Biochemist: The target is a HicB family protein from Lactobacillus: MSLLTYKGYQGTIETEDDILFGEVLGLENTFISYEGKTLAELKQDFKAGIDDYLENCQLEHEKPECPNKDRAKI
The starting nanobody, numbered sequentially along its chain: QVQLVESGGGLVQAGGSLRLSCTASGRISSIKRMAWFRQAPGKEREFLATVSWNSGITYYMDSVKGRFTISRDKGKNTVYLQMDSLKPEDTAVYYCTALSRQKREYAYWGQGTQVTVSS

This is the structural model for those sequences.
């Protein structure tokens, strides 16, 4: 199974009814999801979701959660 | 952190059309999907349609499919609901809502706009 990677985060690639979607793995207290019609759109949305999360952490003065490698496995 | 304001409601005759708008402000980058719900007097709030903010993926409930069209204009931070072939049973308060990328459920809601369809 292929995973998306960006800035140290990994995410799943799932398909239903010609729609691609997924969520970031290995996080216990953080949820990040994304979707797209194509793989290119999915990758773009995955990166945008992570960038939004990191920006929110900076605005809230919170340290971003690092993925747990054992929990990031599918 | 996202504020939503609906507009475009009003009184219309059966068979008529209305276009609702919902403008978002605040942390727009956090929006994954926008949706419309409605609530008729004495009934539960009812999901109608949703659109993904970036990809434009849409989904409609059968009760409105073919009559209602959801769309968005990212340049104006606005989602629309075009309502055609309106029936008296479409009378309700219509709510705009947003799903954050970091939430599993819709968390941001507008105040609603009244739509009244007369015979």
């Amino acid at each position: 199974m292929s995973l998306l990677t960006y800035k140290g985060y990994q995410g799943t690639i799932e398909t239903e009814d010609d729609i691609l979607f997924g969520e970031v793995l290995g996080l216990e207290n953080t949820f990040i999801s994304y979707e797209g019609k194509t793989l290119a759109e999915l990758k773009q949305d995955f990166k945008a979701g992570i960038d939004d999360y990191l920006e929110n952490c900076q605005l809230e003065h919170e340290k971003p959660e690092c993925p747990n490698k054992d929990r990031a496995k599918i | 952190q996202v504020q939503l304001v609906e507009s475009g409601g009003g009184l219309v005759q059966a068979g008529g059309s209305l276009r609702l708008s919902c403008t978002a402000s605040g942390r727009i980058s956090s929006i994954k999907r926008m949706a419309w719900f409605r609530q008729a007097p004495g009934k539960e709030r009812e999901f109608l349609a949703t659109v993904s903010w970036n990809s434009g993926i849409t989904y409609y409930m059968d009760s409105v499919k073919g009559r209602f069209t959801i769309s968005r204009d990212k340049g104006k931070n606005t989602v629309y609901l075009q309502m055609d072939s309106l029936k008296p049973e479409d009378t309700a308060v219509y709510y705009c809502t947003a799903l954050s990328r970091q939430k599993r459920e819709y968390a941001y809601w507008g105040q609603g706009t009244q739509v009244t369809v007369s015979s």

Structural biologist: All structures and binding effects here are computed, and none is measured.

Biochemist: The first trial is S55L, in the binder's CDR2. What does the serine touch?

Structural biologist: Its backbone hydrogen-bonds to target K37, and it has another hydrogen bond to target E41. The substitution is a large predicted loss. Leucine rests against target E35, G36 and E41 but makes neither bond, and binder S52 and I57 each lose a contact. It is probably too bulky here.

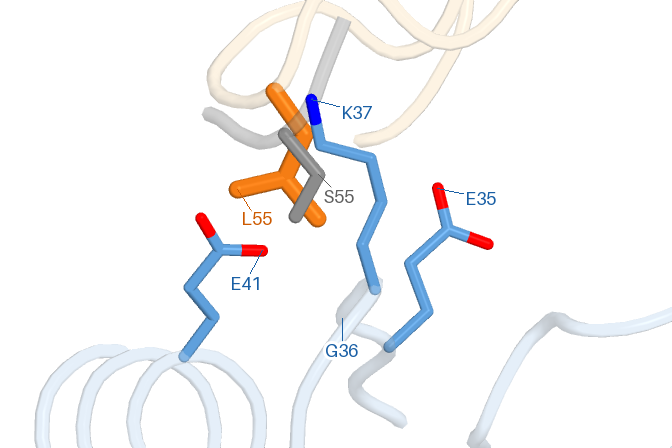
S55L beside target E35, G36, K37 and E41, with the old side chain gray, the new one orange and target residues blue. Throughout, dashed lines are the polar contacts of just the one model drawn; the text goes by what most predictions agree on, which may be fewer bonds.

Biochemist: What about S29G, in CDR1?

Structural biologist: S29 hydrogen-bonds to target D52. Predicted affinity is about the same with glycine, which hardly reaches D52, so that bond seems dispensable. The starting design remains the template, the best so far on which each trial builds.

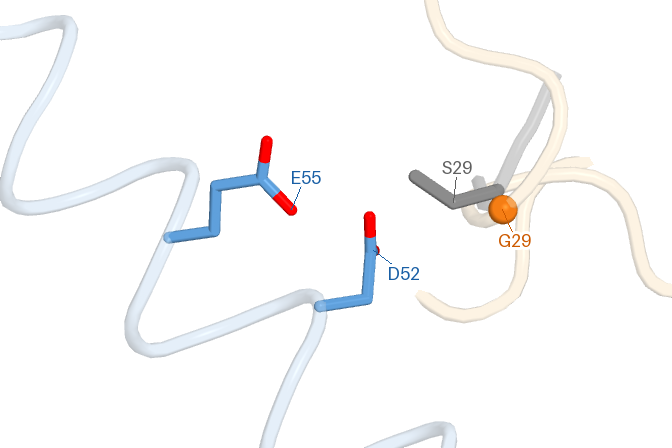
S29G with target D52 and E55.

Biochemist: And S55D?

Structural biologist: This replaces the serine bonded to target K37 and E41, and is computed to be strongly unfavorable. Both bonds go, and aspartate puts a negative charge near E41. Repulsion probably adds to the crowding suggested by leucine.

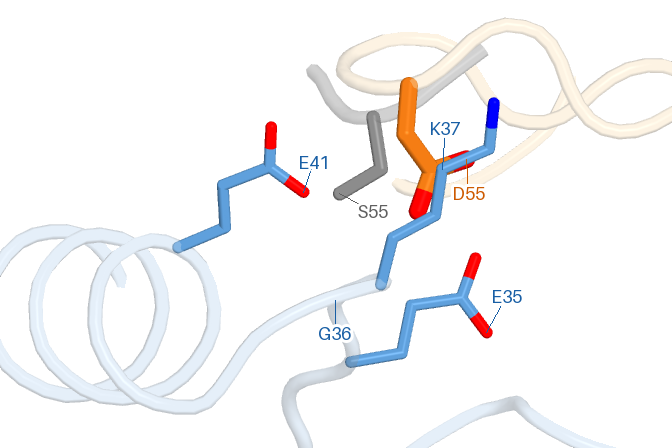
S55D with target E35, G36, K37 and E41.

Biochemist: How does S30V fare in CDR1?

Structural biologist: S30 only grazes target D52. The variant is predicted to bind better and becomes the template. V30 packs against D52 and hydrogen-bonds to it through the backbone. Binder S52 gains a hydrogen bond to target E35, while binder R27 and Q102 each lose one to D52. The branched side chain may seat the loop more snugly against the target helix.

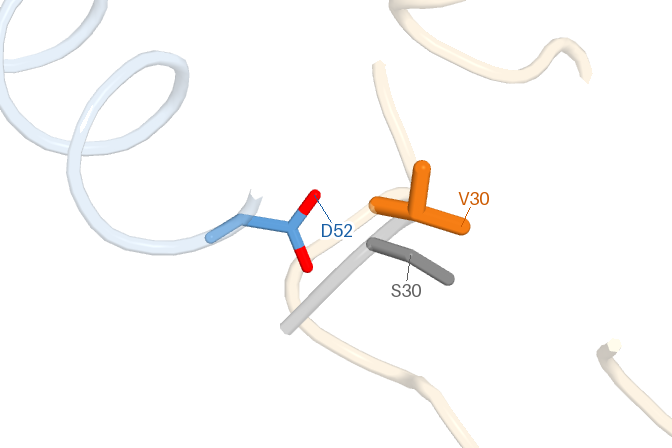
S30V with target D52.

Biochemist: What does S29K do?

Structural biologist: In the new template, S29 both hydrogen-bonds to and lies against target D52. Predicted affinity is far lower, and no reliable bound arrangement emerges. Lysine might seem suited to an acidic patch, but since glycine is tolerated, its length may be the trouble.

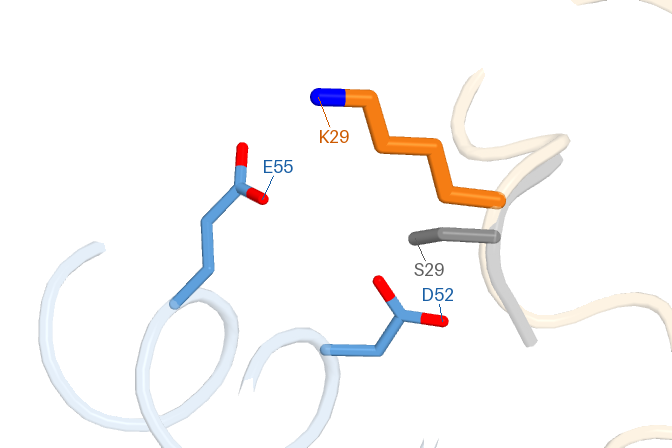
S29K with target D52 and E55.

Biochemist: And S55F?

Structural biologist: S55 now only brushes target E35, G36, K37 and E41. Phenylalanine brings a large predicted loss, with the binder's placement left uncertain. Such light contacts seem little to lose, so lack of room for the ring is the likelier cause.

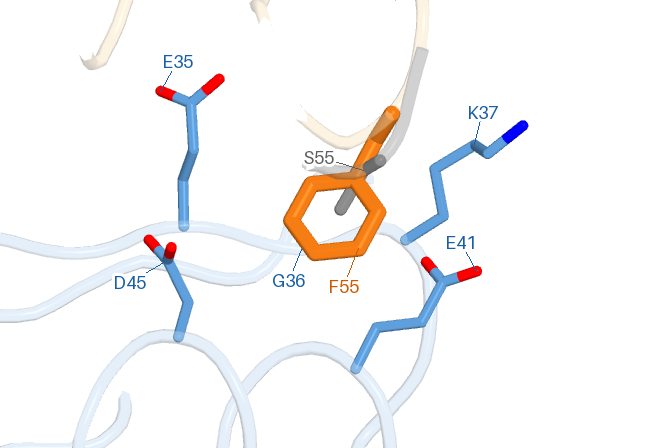
S55F with target E35, G36, K37, E41 and D45.

Biochemist: What happens with K32N, in CDR1?

Structural biologist: K32 hydrogen-bonds to target S33 and lies along that strand, touching S33, Y34 and E35. The variant is predicted to bind much worse, and its new contacts cannot be read with confidence. Asparagine presumably lacks both the reach and the positive charge that suit this spot beside E35.

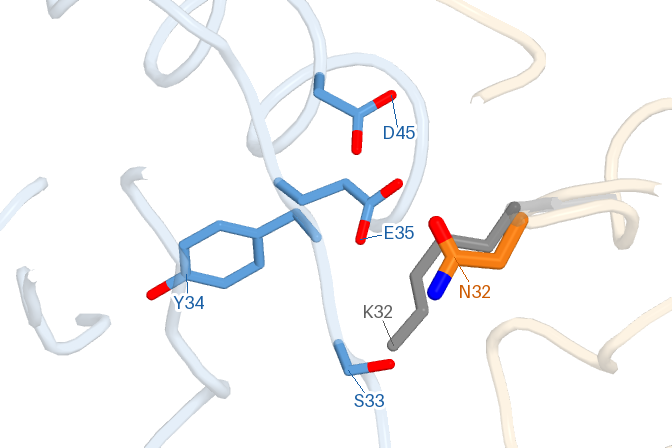
K32N laid onto the template's pose, with target S33, Y34, E35 and D45.

Biochemist: How about R27Y, in the same loop?

Structural biologist: R27 forms a salt bridge with target D52 and leans on target N56. Tyrosine is computed to be highly unfavorable, and yields no trustworthy model of the complex. A neutral ring cannot replace the salt bridge, which may anchor CDR1.

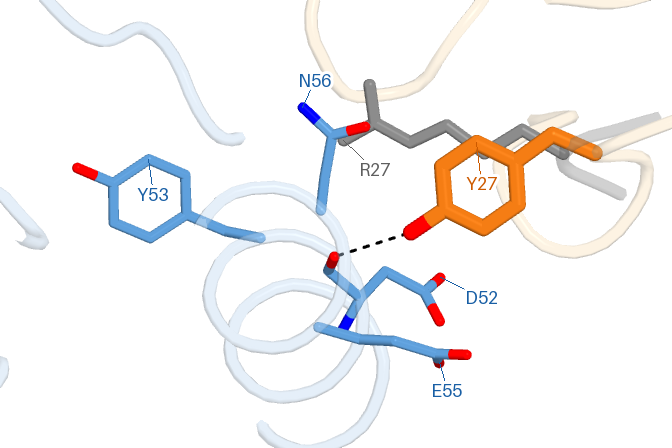
R27Y with target D52, Y53, E55 and N56.

Biochemist: And R101Y, in CDR3?

Structural biologist: R101 pairs backbone to backbone with target S33. It also forms a salt bridge with target D45, hydrogen-bonds to that residue's backbone and touches target G49. The result is a predicted gain, and Y101 joins V30 in the template.

Tyrosine keeps the backbone pairing, hydrogen-bonds to D45 and packs against target D45, A48 and G49. Small alanine and glycine probably leave a flat patch on the helix that suits a ring. CDR1 adjusts too: binder R27 gains a salt bridge to target E55, while binder S29 and V30 lose their hydrogen bonds to target D52.

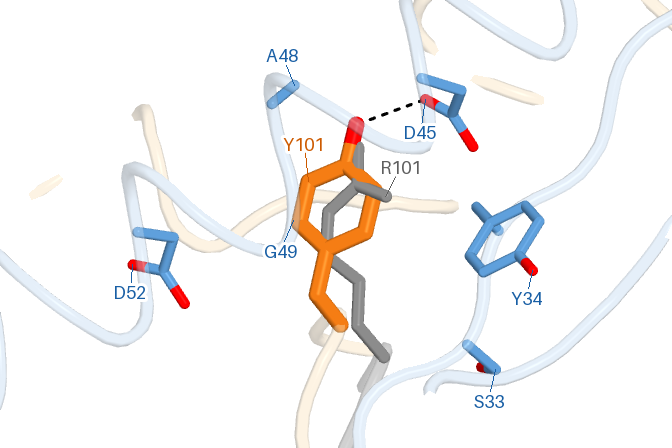
R101Y with target S33, Y34, D45, A48, G49 and D52.

Biochemist: What about R104Y, also in CDR3?

Structural biologist: R104 rests on target F31. Here tyrosine gives far lower predicted affinity. It still touches F31, but binder Y101 loses its backbone pairing with target S33, and CDR2 rearranges around target E35. The lost pairing may matter, as may removing a positive charge near target E23, which R104 bridges in the starting design.

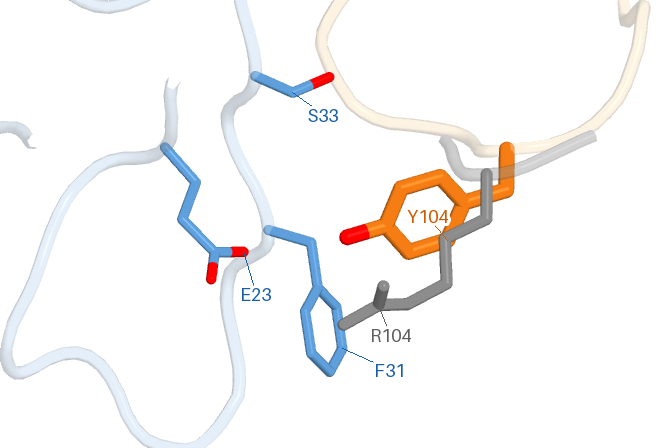
R104Y with target E23, F31 and S33.

Biochemist: What comes of S29H?

Structural biologist: S29 now hydrogen-bonds to target E55. Histidine is a predicted loss. It keeps a bond to E55 and adds packing there, but binder R27 loses its hydrogen bond to the target D52 backbone and its packing on target E55 and N56. A larger residue at 29 seems to crowd the arginine, which would also fit the lysine result.

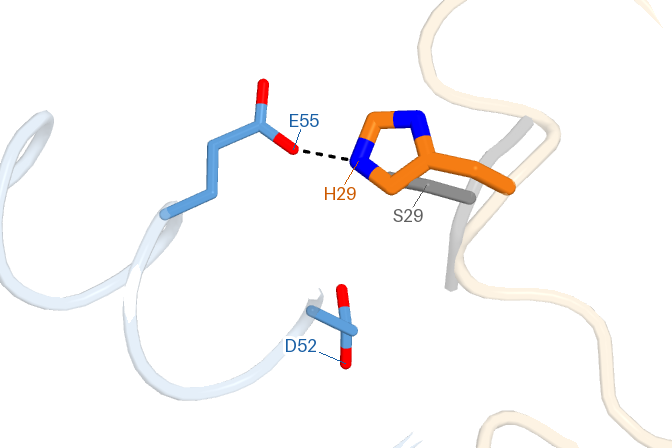
S29H with target D52 and E55.

Biochemist: And R27E?

Structural biologist: R27 has salt bridges to target D52 and E55, a hydrogen bond to the D52 backbone, and packing against target E55, N56 and L59. The variant is predicted to bind worse. Glutamate retains only a faint contact with L59. As with tyrosine, losing the positive charge is the likely cost, though the contacts do not explain why reversing it hurts less.

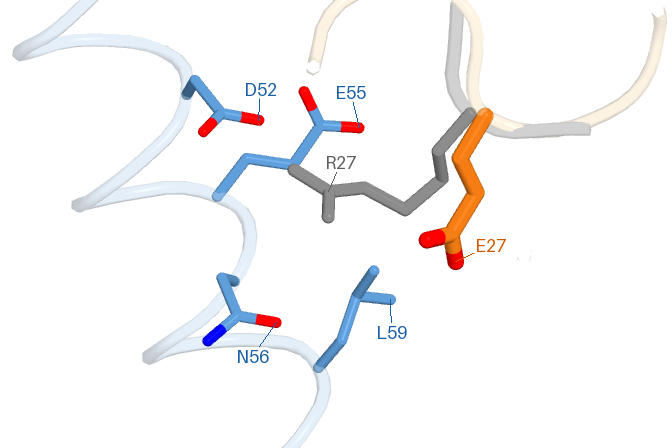
R27E with target D52, E55, N56 and L59.

Biochemist: How does S52V do, in CDR2?

Structural biologist: Binder S52 sits against target E35. Predicted affinity is essentially unchanged, and valine makes the same contact. Binder K32 gains a salt bridge to E35, while binder R33 loses its packing there and binder S55 its bond to target E41. The hydroxyl at 52 appears unnecessary. The template keeps serine.

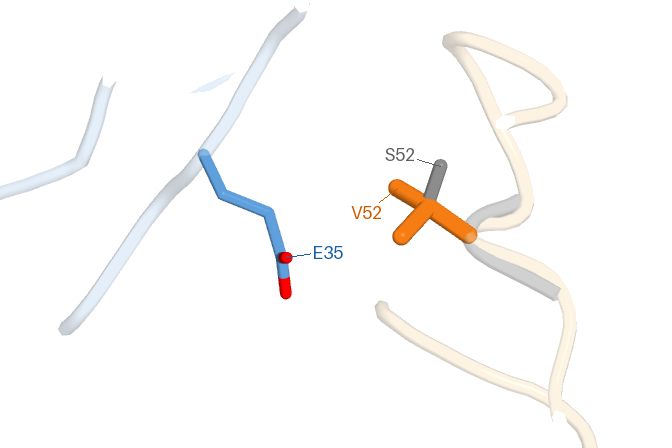
S52V with target E35.

Biochemist: And S55K?

Structural biologist: In this template, S55 again hydrogen-bonds to target K37 and E41. The predicted loss is large. Lysine touches E41 and hydrogen-bonds to target Q44, but the binder shifts, separating its N54 from target D45 and its I57 from target I19. With greasy, aromatic, acidic and basic replacements all faring badly, size looks like the common cause.

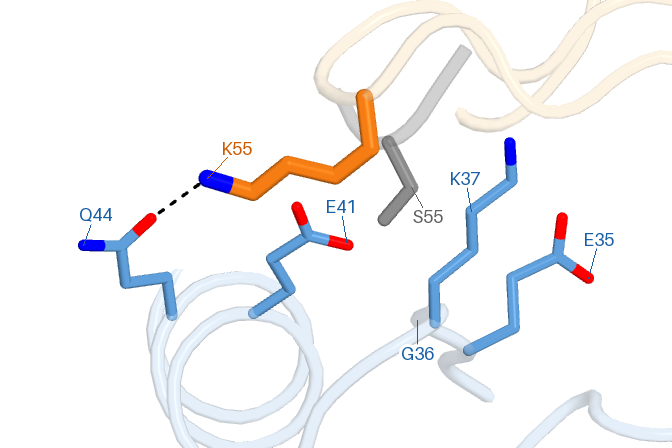
S55K with target E35, G36, K37, E41 and Q44.

Biochemist: What about I57L, further along CDR2?

Structural biologist: I57 packs against target I19, G36 and K37. The swap is computed to be about neutral and is not carried forward. Leucine keeps I19 and K37, so either hydrophobic shape seems adequate. Binder K32 and S52 gain polar contacts with target E35, perhaps offsetting the lost bond between binder S55 and target E41.

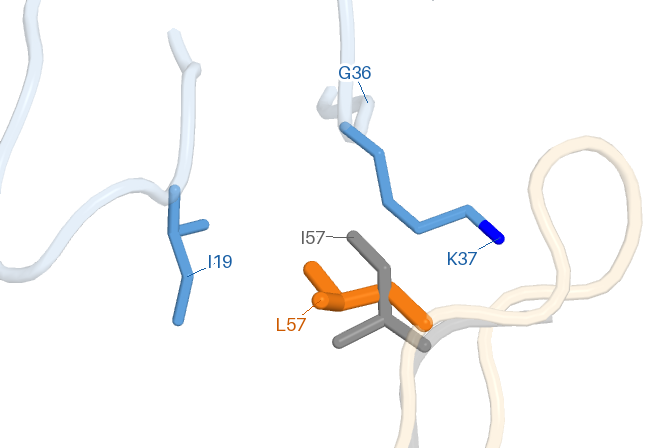
I57L with target I19, G36 and K37.

Biochemist: And S52H?

Structural biologist: The binder's serine has just its contact with target E35. With histidine, the design is predicted to bind about as well, and the template stays. H52 keeps E35 and reaches target D45 with a hydrogen bond, but binder S55 loses its bonds to target K37 and E41. The gains and losses may cancel.

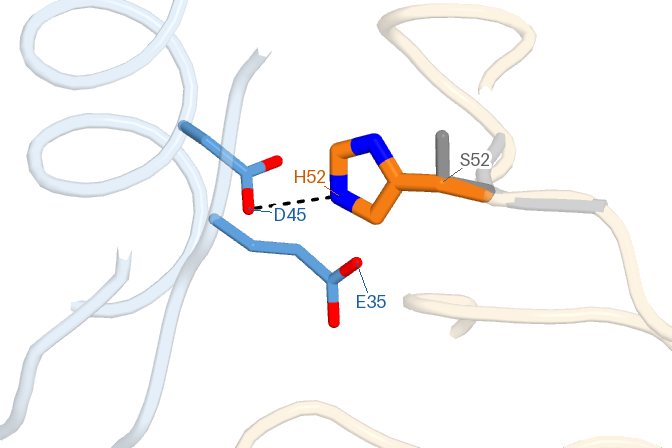
S52H with target E35 and D45.

Biochemist: Which design is best overall?

Structural biologist: It is S30V/R101Y, which has a confidently modelled interface and is predicted to bind far better than the starting nanobody: QVQLVESGGGLVQAGGSLRLSCTASGRISVIKRMAWFRQAPGKEREFLATVSWNSGITYYMDSVKGRFTISRDKGKNTVYLQMDSLKPEDTAVYYCTALSYQKREYAYWGQGTQVTVSS

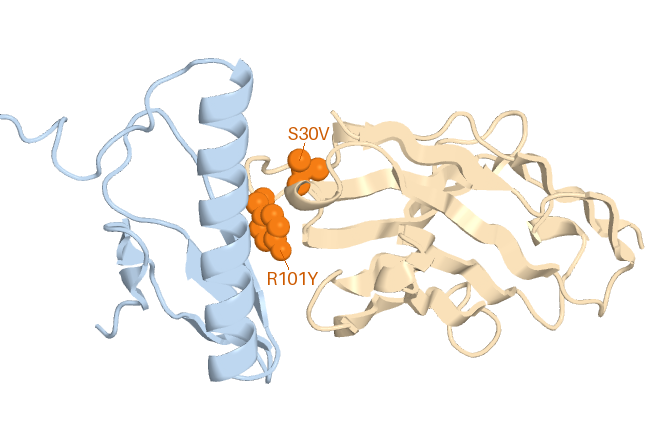
The whole final complex, target pale blue and binder pale orange, with the substituted side chains as orange spheres.

Biochemist: So what does this target want from a binder?

Structural biologist: The predictions favor positive charge facing its acidic surface, with close packing on its helix. On the binder, that means arginine at 27 for target D52 and E55, valine at 30 against target D52, and tyrosine at 101 over target D45, A48 and G49, its backbone paired with target S33. They also favor keeping binder K32 along the target strand and R104 on target F31. Binder R33, N54 and Q102 make polar contacts with target E35, D45 and D52 respectively, though no trial tests them.

Binder position 55 appears to need a small residue, with serine preferred over every replacement tried, and 29 does best with serine or glycine. Position 52 tolerates valine or histidine, and 57 takes either isoleucine or leucine. The predictions argue against bulk at 29 or 55, even when it offers a complementary charge, and against giving up the basic side chains at 27, 32 and 104.